# Reshaping an antibody's contacts with ribosomal protein uS17

The surface this antibody covers is a patch of β-strands and adjoining loops, where valine, isoleucine and leucine side chains lie among charged ones. It belongs to uS17, a protein of the small ribosomal subunit, here from Atribacterota.

Target sequence: MADRKRFTGEIISNKMDKTVLVRVTRISEHPFYKKKMKKSKKYKAHDEAGICEIGDRVIIEETKPLSKTVRWRVVDVTLKAKVKGGEDIDSTENNA

Starting antibody Fv, VH and VL: VH: EVQLVQSGAEVKKPGESLKISCKGSGYTFTSYSMHWVRQAPGQRLEWMGSISTKYGSPAYNQKFKDRFVFSLDTSVSTAYLQISSLKAEDTAVYYCARNRYGSLDYWGQGTTVTVSS VL: DIQMTQSPSSVSASVGDRVTITCSASQGVKNALNWYQQKPGKAPKLLIYHADDLESGVPSRFSGSGSGTDFTLTISSLQPEDFATYYCQYTWDYLSTFGGGTKLEIK

Backbone model:
Amino acid sequence: MADRKRFTGEIISNKMDKTVLVRVTRISEHPFYKKKMKKSKKYKAHDEAGICEIGDRVIIEETKPLSKTVRWRVVDVTLKAKVKGGEDIDSTENNA
Amino acid sequence: EVQLVQSGAEVKKPGESLKISCKGSGYTFTSYSMHWVRQAPGQRLEWMGSISTKYGSPAYNQKFKDRFVFSLDTSVSTAYLQISSLKAEDTAVYYCARNRYGSLDYWGQGTTVTVSS
Amino acid sequence: DIQMTQSPSSVSASVGDRVTITCSASQGVKNALNWYQQKPGKAPKLLIYHADDLESGVPSRFSGSGSGTDFTLTISSLQPEDFATYYCQYTWDYLSTFGGGTKLEIK
Repeated sequence: MADRKRFTGEIISNKMDKTVLVRVTRISEHPFYKKKMKKSKKYKAHDEAGICEIGDRVIIEETKPLSKTVRWRVVDVTLKAKVKGGEDIDSTENNA
Repeated sequence: EVQLVQSGAEVKKPGESLKISCKGSGYTFTSYSMHWVRQAPGQRLEWMGSISTKYGSPAYNQKFKDRFVFSLDTSVSTAYLQISSLKAEDTAVYYCARNRYGSLDYWGQGTTVTVSS
Repeated sequence: DIQMTQSPSSVSASVGDRVTITCSASQGVKNALNWYQQKPGKAPKLLIYHADDLESGVPSRFSGSGSGTDFTLTISSLQPEDFATYYCQYTWDYLSTFGGGTKLEIK
């Protein structure tokens, strides 16, 4: 079997039916300035078991498209959030 | 009660193959990935890789990509480790372990493999 | 690749002593670090998960602390049955790594 791409990221929304939004953060180096830059991307991933909670750290794996925008699946949870059933954290953080 | 029961000890010659089984019971087998861990005599634990029991999708430590194959038979809640072209350096205890949210909370008893001329 | 440095490699201590074992990661892993105990001839046993959560059935003299890169396992009052080798394990990305182990000997 050809290797499927895998990313590790954080669940930032689970409001959709069996679909979670995963934020994957990576560090890249600007090819001209040689400066480290932090970049994040959001991926829609299928959560077949429906067990992912906001703040969980998960492994997502590339899969054949399940819809126009869902091309990833959750294959494992590597760290459970300390706060269960938390608010959607995809939005801009608002204190108070 | 969660249990992982592995197949018995193996004594093999170089060049032979073997297949270790790991049968899970007391839980929903497809809800937790299965990990494989090797320990050569007197050595540290060495993570070999994992397999998604839901999708049958393995991931290998690069050291173990060549001769080591993870597989499943979910109808009998069993994970397998197949090692081909055995070498003396494959002499070790091989463990399966259930991964629950990033920790290996239940371990098989280990399968001792001895490869000698 | 995340490298784990576990220290000390061995320690000899008396019953009743406080023992600390450390594990350092080459990059931050938040709470994604576990501790295991392994006695000779036996499979490892999970002690602490997510850096500081005590596994069910593990005596309260065991505790974990730390976050990010530096982690500590503490045994507050060493007992004879604590003779074992201890391993840390990180699980930050889809690959996992064990520390080199700490052999604890009881005098």

Every structure and binding outcome here comes from prediction, and nothing is measured. Numbering is sequential along each chain. Antibody residues carry VH or VL, and unmarked residues belong to the target. Each mutant is built on the current lead, initially the starting design, and compared with it.

## VH Y101I/VL A32W

What happens when CDR-H3 loses a ring and CDR-L1 gains one? The predicted effect is strongly negative. VH Tyr101 originally rests against Val77 and Lys80, while VL Ala32 only grazes Leu79. The mutant cannot be placed reliably on the target, so lost aromatic packing and crowding by tryptophan are both merely possible explanations.

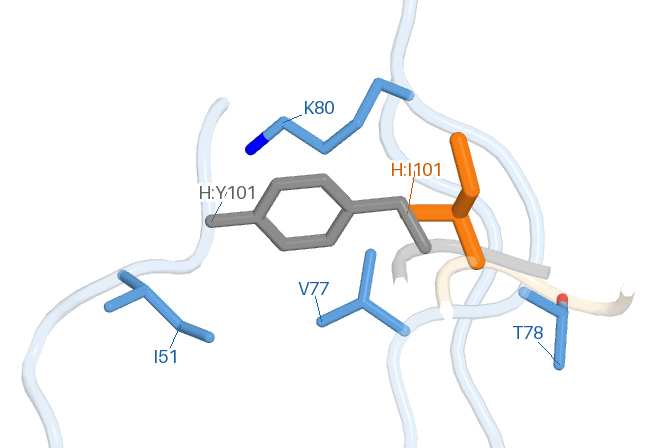
VH Y101I near Val77 and Lys80, with the old side chain gray, the new one orange and target residues blue. The close-ups each come from a single predicted structure, whose polar contacts are dashed; the text counts only contacts that most of the models share.

## VH S52F/G102H

Can two small residues give way to rings? This pair is predicted to be very harmful. In the current lead, VH Ser52 brushes Val75 and VH Gly102 forms a backbone-to-backbone hydrogen bond with Val77. No dependable complex emerges for the mutant. Added bulk may prevent that close approach, but either substitution could be responsible.

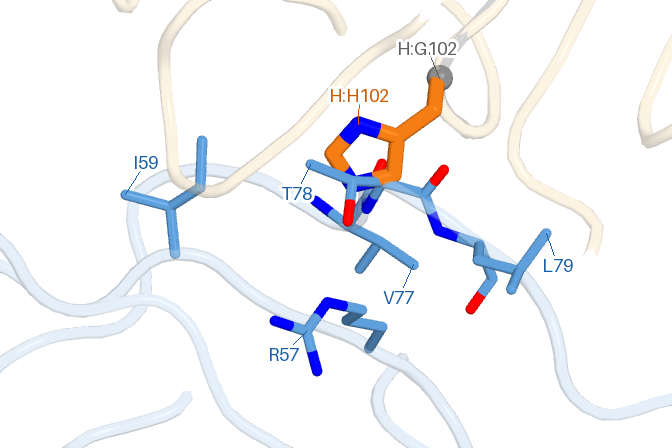
VH G102H, overlaid on the earlier pose, near Val77, Thr78 and Leu79.

## VH Y101F/VL N31Y

How does removing a hydroxyl in CDR-H3 combine with adding a tyrosine in CDR-L1? The mutant is predicted to bind more tightly and becomes the current lead. VH Phe101 preserves the packing against Val77 and Lys80. VL Tyr31 keeps the asparagine's contact with Leu79, adds packing against Lys82, and hydrogen-bonds to the backbone of Lys80 and Lys82. That longer reach plausibly helps, although neither substitution is tested alone.

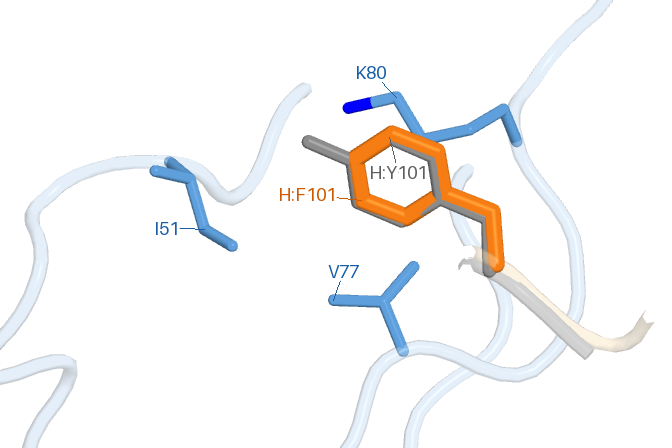
VH Y101F beside Ile51, Val77 and Lys80.

## VL A32M/Y94M

Do two flexible methionines suit this surface? They are predicted to diminish binding sharply. In the current lead, VL Ala32 sits against Leu79, and VL Tyr94 in CDR-L3 against Arg6 and Ile59. Methionine might overfill the alanine's space, but the mutant's placement is too uncertain to tell.

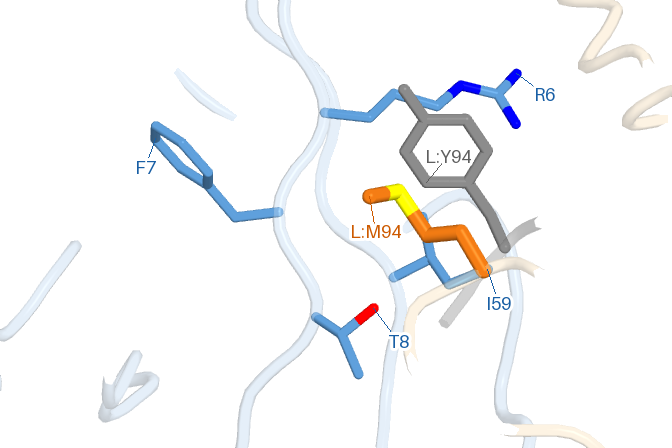
VL Y94M beside Arg6, Phe7, Thr8 and Ile59.

## VL T91H

What does a histidine do at this CDR-L3 position? It is predicted to be harmless but no improvement, and is not kept. VL Thr91 scarcely reaches Thr78, whereas the larger ring packs against it. Extra contact need not bring a predicted gain.

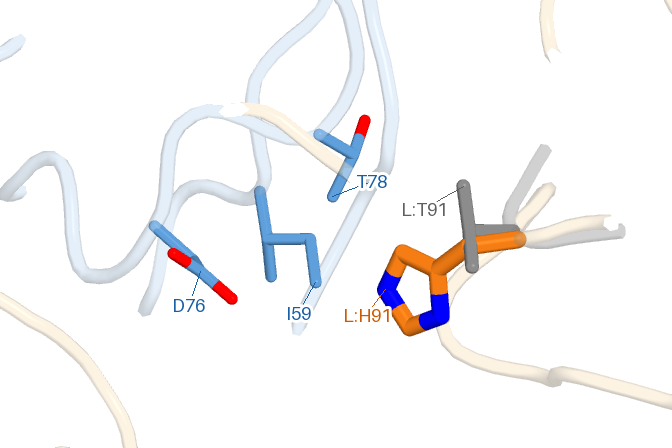
VL T91H near Ile59, Asp76 and Thr78.

## VH Y55Q

Can an amide replace an aromatic ring in CDR-H2? Predicted binding is about the same, so the current lead stays. Like the tyrosine, VH Gln55 lies against Arg73 and Val75, and it adds hydrogen bonds to Thr63, Arg73 and the Glu62 backbone. Elsewhere, VL Asp93 gains contact with Thr8, while VH Ser57 loses a hydrogen bond to Arg6. These changes may offset one another.

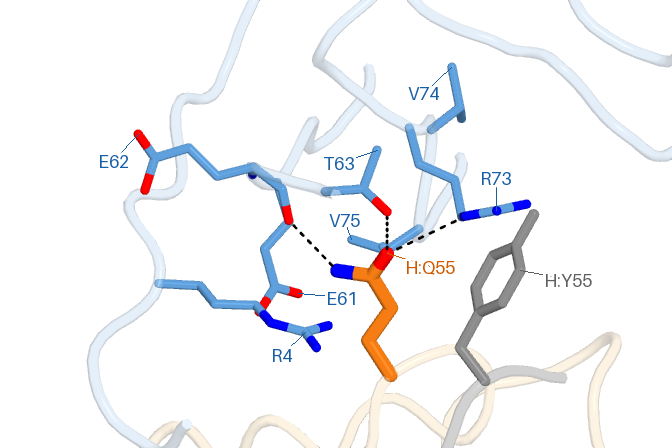
VH Y55Q among Glu62, Thr63, Arg73 and Val75.

## VL Y94L

What if a CDR-L3 tyrosine becomes leucine? The substitution is predicted to boost binding and is carried forward. VL Leu94 retains the packing against Arg6 and Ile59 and extends it to Thr8. A compact, branched hydrocarbon seems to fit these strands better than a long, flat ring.

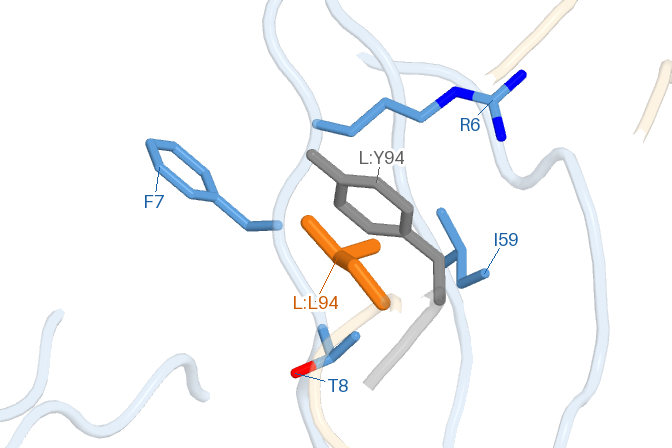
VL Y94L beside Arg6, Thr8 and Ile59.

## VH S33R/Y55Q

How does that CDR-H2 glutamine fare alongside an arginine in CDR-H1? This mutant is predicted to bind far more weakly. VH Arg33 turns the serine's hydrogen bond with Asp76 into a salt bridge, but the antibody shifts. VH Gln55 only skims Arg6 and Val75, VH Ser57 loses hydrogen bonds to Arg6 and Glu61, and VH Asn99 loses its bond to Asp76. New VL contacts with Thr8, Thr78 and Ala81 do not compensate. Since the glutamine alone is tolerated in an earlier lead, the long arginine or the combination is the likelier cause.

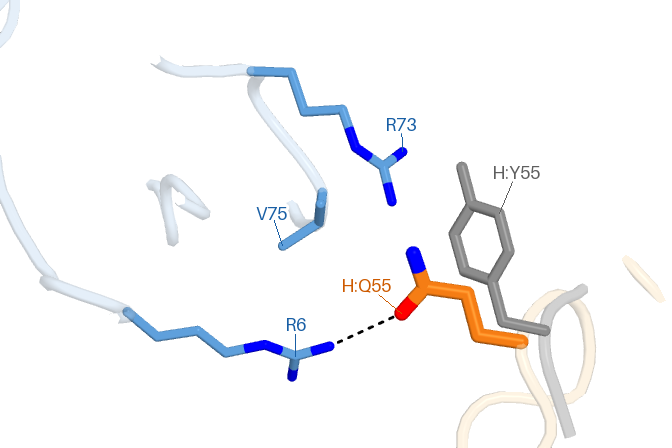
VH Y55Q near Arg6, Arg73 and Val75, with the old antibody overlaid on the new pose.

## VH G102Q/VL H50W

Is there room for larger side chains in CDR-H3 and CDR-L2? The predicted effect is severely negative. In the current lead, VH Gly102 lightly touches Val77 and Thr78, while VL His50 rests on Leu79 and Lys80 and makes a backbone hydrogen bond to Lys82. The mutant has no trustworthy modelled arrangement, so crowding along this stretch remains a guess.

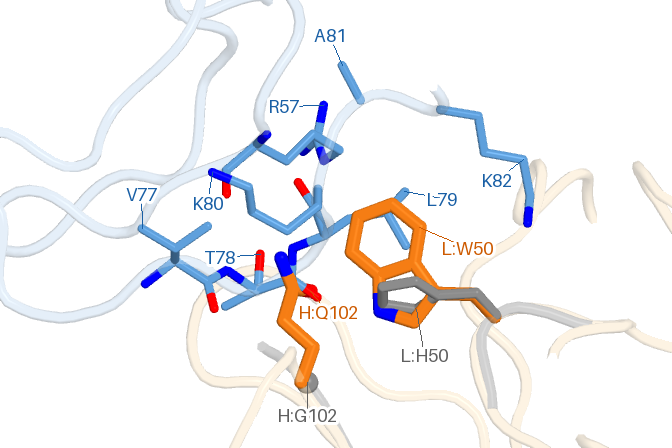
VH G102Q/VL H50W, overlaid on the earlier pose, along Val77 to Lys82.

## VH S57P

What does proline do in place of this CDR-H2 serine? It is predicted to be harmful. VH Ser57 hydrogen-bonds to Arg6 through its backbone, and to Arg6 and Glu61 through its side chain. Proline, which has neither a hydroxyl nor a backbone NH, merely leans against Glu61. Losing that polar network probably explains the decline.

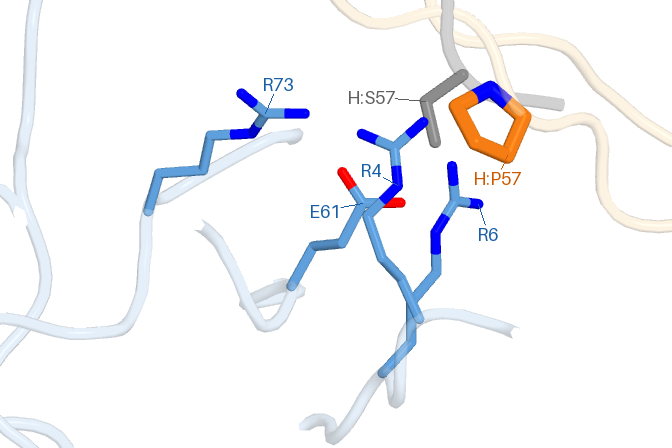
VH S57P near Arg6 and Glu61.

## VH G102L/VL Y31E

How about a leucine in CDR-H3 and a negative charge near the target's lysines? Together they are predicted to diminish binding greatly, and no reliable pose results. Glutamate removes the VL Tyr31 ring that engages Leu79, Lys80 and Lys82, while leucine adds bulk beside Val77 and Thr78. Each replacement of VH Gly102 so far fares badly, though always with a second substitution.

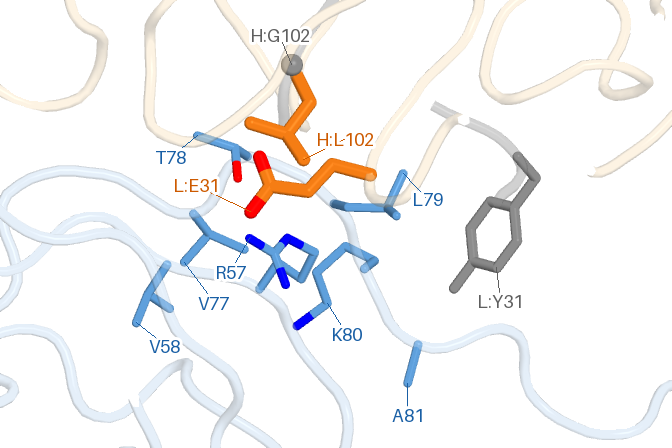
VH G102L/VL Y31E, overlaid on the earlier pose, near Arg57 and Val77 to Ala81.

## VL T91I/L94F

Does CDR-L3 accommodate larger hydrophobic residues? The mutant is predicted to bind more weakly. VL Ile91 contacts Thr78, as the threonine now does, and VL Phe94 meets Arg6, Thr8 and Ile59, as the leucine does. However, VH Ser57 loses a hydrogen bond to Arg6. The ring might disturb this shared arginine, but the two substitutions cannot be separated.

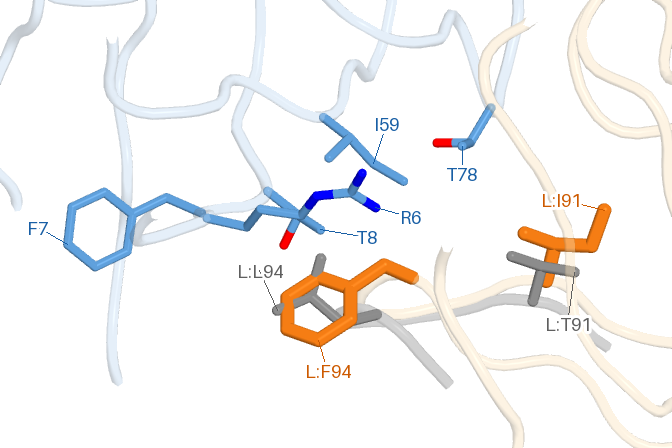
VL T91I/L94F near Arg6, Thr8, Ile59 and Thr78.

## VL L94I

Does it matter where the side chain branches? The predicted effect is neutral, and leucine stays. VL Ile94 keeps Arg6 and Ile59 but exchanges Thr8 for Phe7. VL Trp92 gains a backbone hydrogen bond to Arg57 and contact with Leu79, while VL Thr91 loses its packing against Thr78 and VL Asp93 its hydrogen bond to Thr8. Either branched shape appears acceptable.

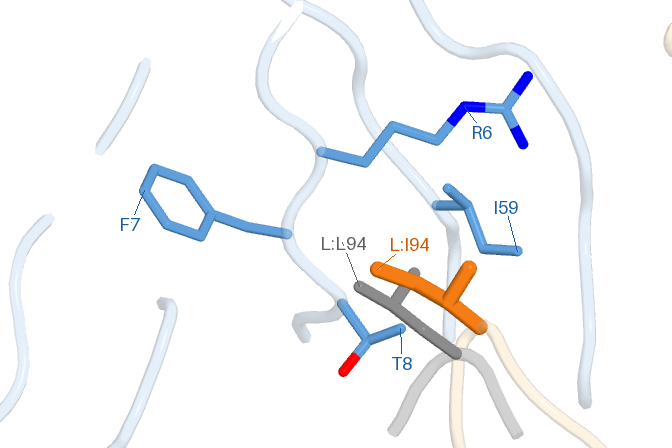
VL L94I beside Arg6, Phe7, Thr8 and Ile59.

## VH N99T/VL D53S

What follows when small hydroxyl residues replace an amide in CDR-H3 and an acid in CDR-L2? The pair is predicted to be helpful, and both substitutions join the current lead. VH Asn99's hydrogen bond to Asp76 gives way to a glancing contact, and VL Asp53's salt bridge with Lys82 has no steady replacement. The contacts do not explain this gain.

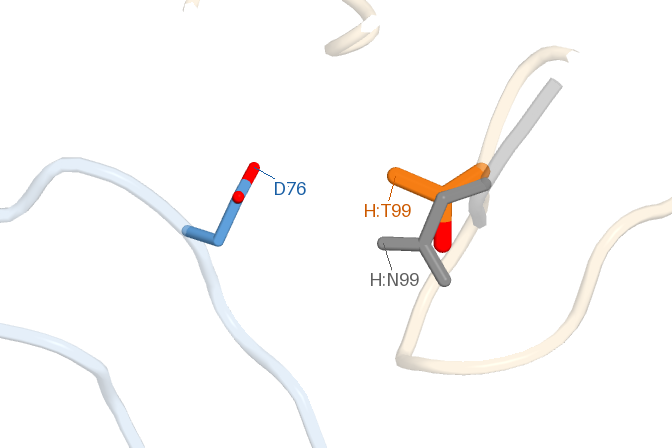
VH N99T beside Asp76.

## VL D93Y

Can tyrosine stand in for the aspartate of CDR-L3? The substitution is predicted to be highly harmful. VL Asp93 hydrogen-bonds to Thr8 and forms a salt bridge with Arg57. Tyrosine packs against Thr8 and makes a backbone hydrogen bond to it, but supplies no charge. The antibody moves, breaking the bond from VH Ser33 to Asp76 and the contact from VL Leu94 to Thr8. The salt bridge may therefore help set its orientation.

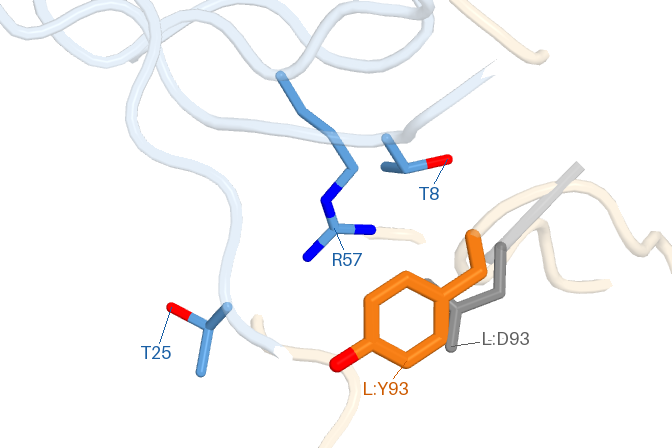
VL D93Y near Thr8, Thr25 and Arg57.

## VH Y55W/A59F

What does more aromatic surface in CDR-H2 bring? It is predicted to be harmless, without enough benefit to change the current lead. VH Trp55 keeps Arg73 and Val75, reaches His46 and Glu48, and hydrogen-bonds to the Val74 backbone. VH Phe59 presses against Arg6, which alanine hardly reaches, and VH Lys54 gains contact with Glu48. The cost of burying polar groups may cancel the added packing.

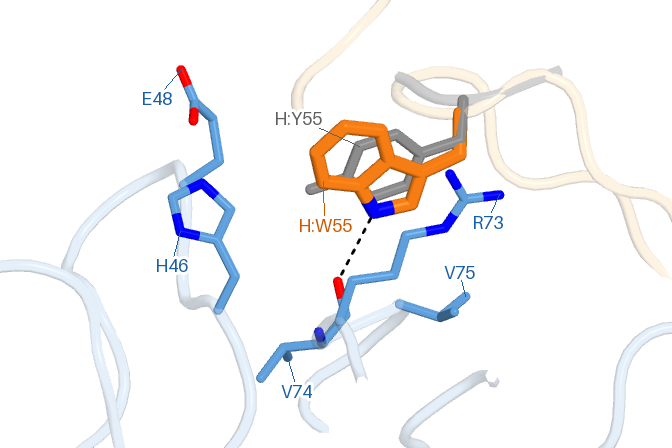
VH Y55W among His46, Glu48, Arg73, Val74 and Val75.

## VH Y55V/P58Y

What if CDR-H2 loses one tyrosine and gains another in place of proline? The mutant is predicted to bind much more weakly. VH Val55 still meets Arg73 and Val75, and VH Tyr58 keeps the proline's contact with Met1 while adding a backbone hydrogen bond to Arg6. Yet VH Ser57 loses its bonds to Arg6, and VH Ser33 its bond to Asp76. Either substitution could reshape the loop at those serines' expense.

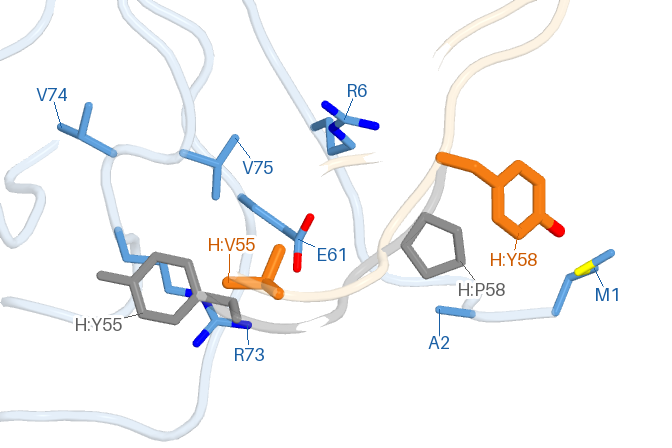
VH Y55V/P58Y near Met1, Arg6, Arg73 and Val75.

## VH N99T/Y101F with VL N31Y/D53S/Y94L

The best design overall carries these five substitutions. It is predicted to bind far more tightly than the starting antibody, with a confidently modelled interface.

Final sequence: VH: EVQLVQSGAEVKKPGESLKISCKGSGYTFTSYSMHWVRQAPGQRLEWMGSISTKYGSPAYNQKFKDRFVFSLDTSVSTAYLQISSLKAEDTAVYYCARTRFGSLDYWGQGTTVTVSS VL: DIQMTQSPSSVSASVGDRVTITCSASQGVKYALNWYQQKPGKAPKLLIYHADSLESGVPSRFSGSGSGTDFTLTISSLQPEDFATYYCQYTWDLLSTFGGGTKLEIK

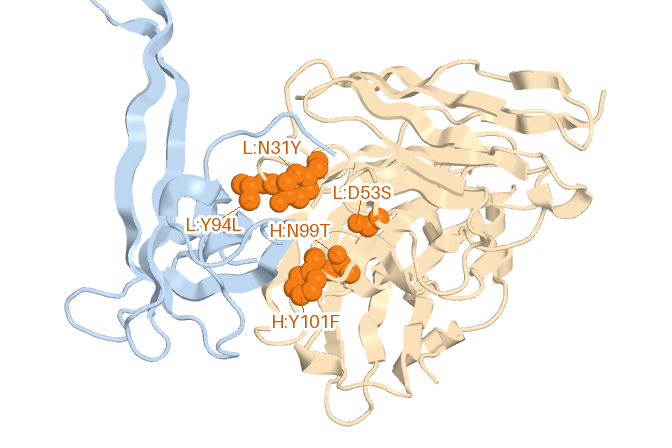
The whole final complex, with the target pale blue, the antibody pale orange and the substituted side chains as orange spheres.

## What this target wants from a binder

The predictions favor a specific set of polar contacts: VH Ser57 with Arg6 and Glu61, VH Ser33 with Asp76, and an acidic VL Asp93 with Arg57 and Thr8. VL Asp52 retains a salt bridge with Lys82, while the one from VL Asp53 appears dispensable.

For packing, they favor leucine or isoleucine at VL 94 over Arg6 and Ile59, and the aromatic pair VH Phe101 and VL Tyr31 along Val77 to Lys82. VH 55 is more permissive, accepting tyrosine, glutamine or tryptophan in suitable surroundings.

They disfavor proline at VH 57 and tyrosine at VL 93. Enlarging VH Gly102, VH Ser33 or VL Ala32 also looks risky, although that evidence comes only from paired substitutions. Overall, the predictions favor a close fit that preserves the antibody's orientation over simply adding contacts.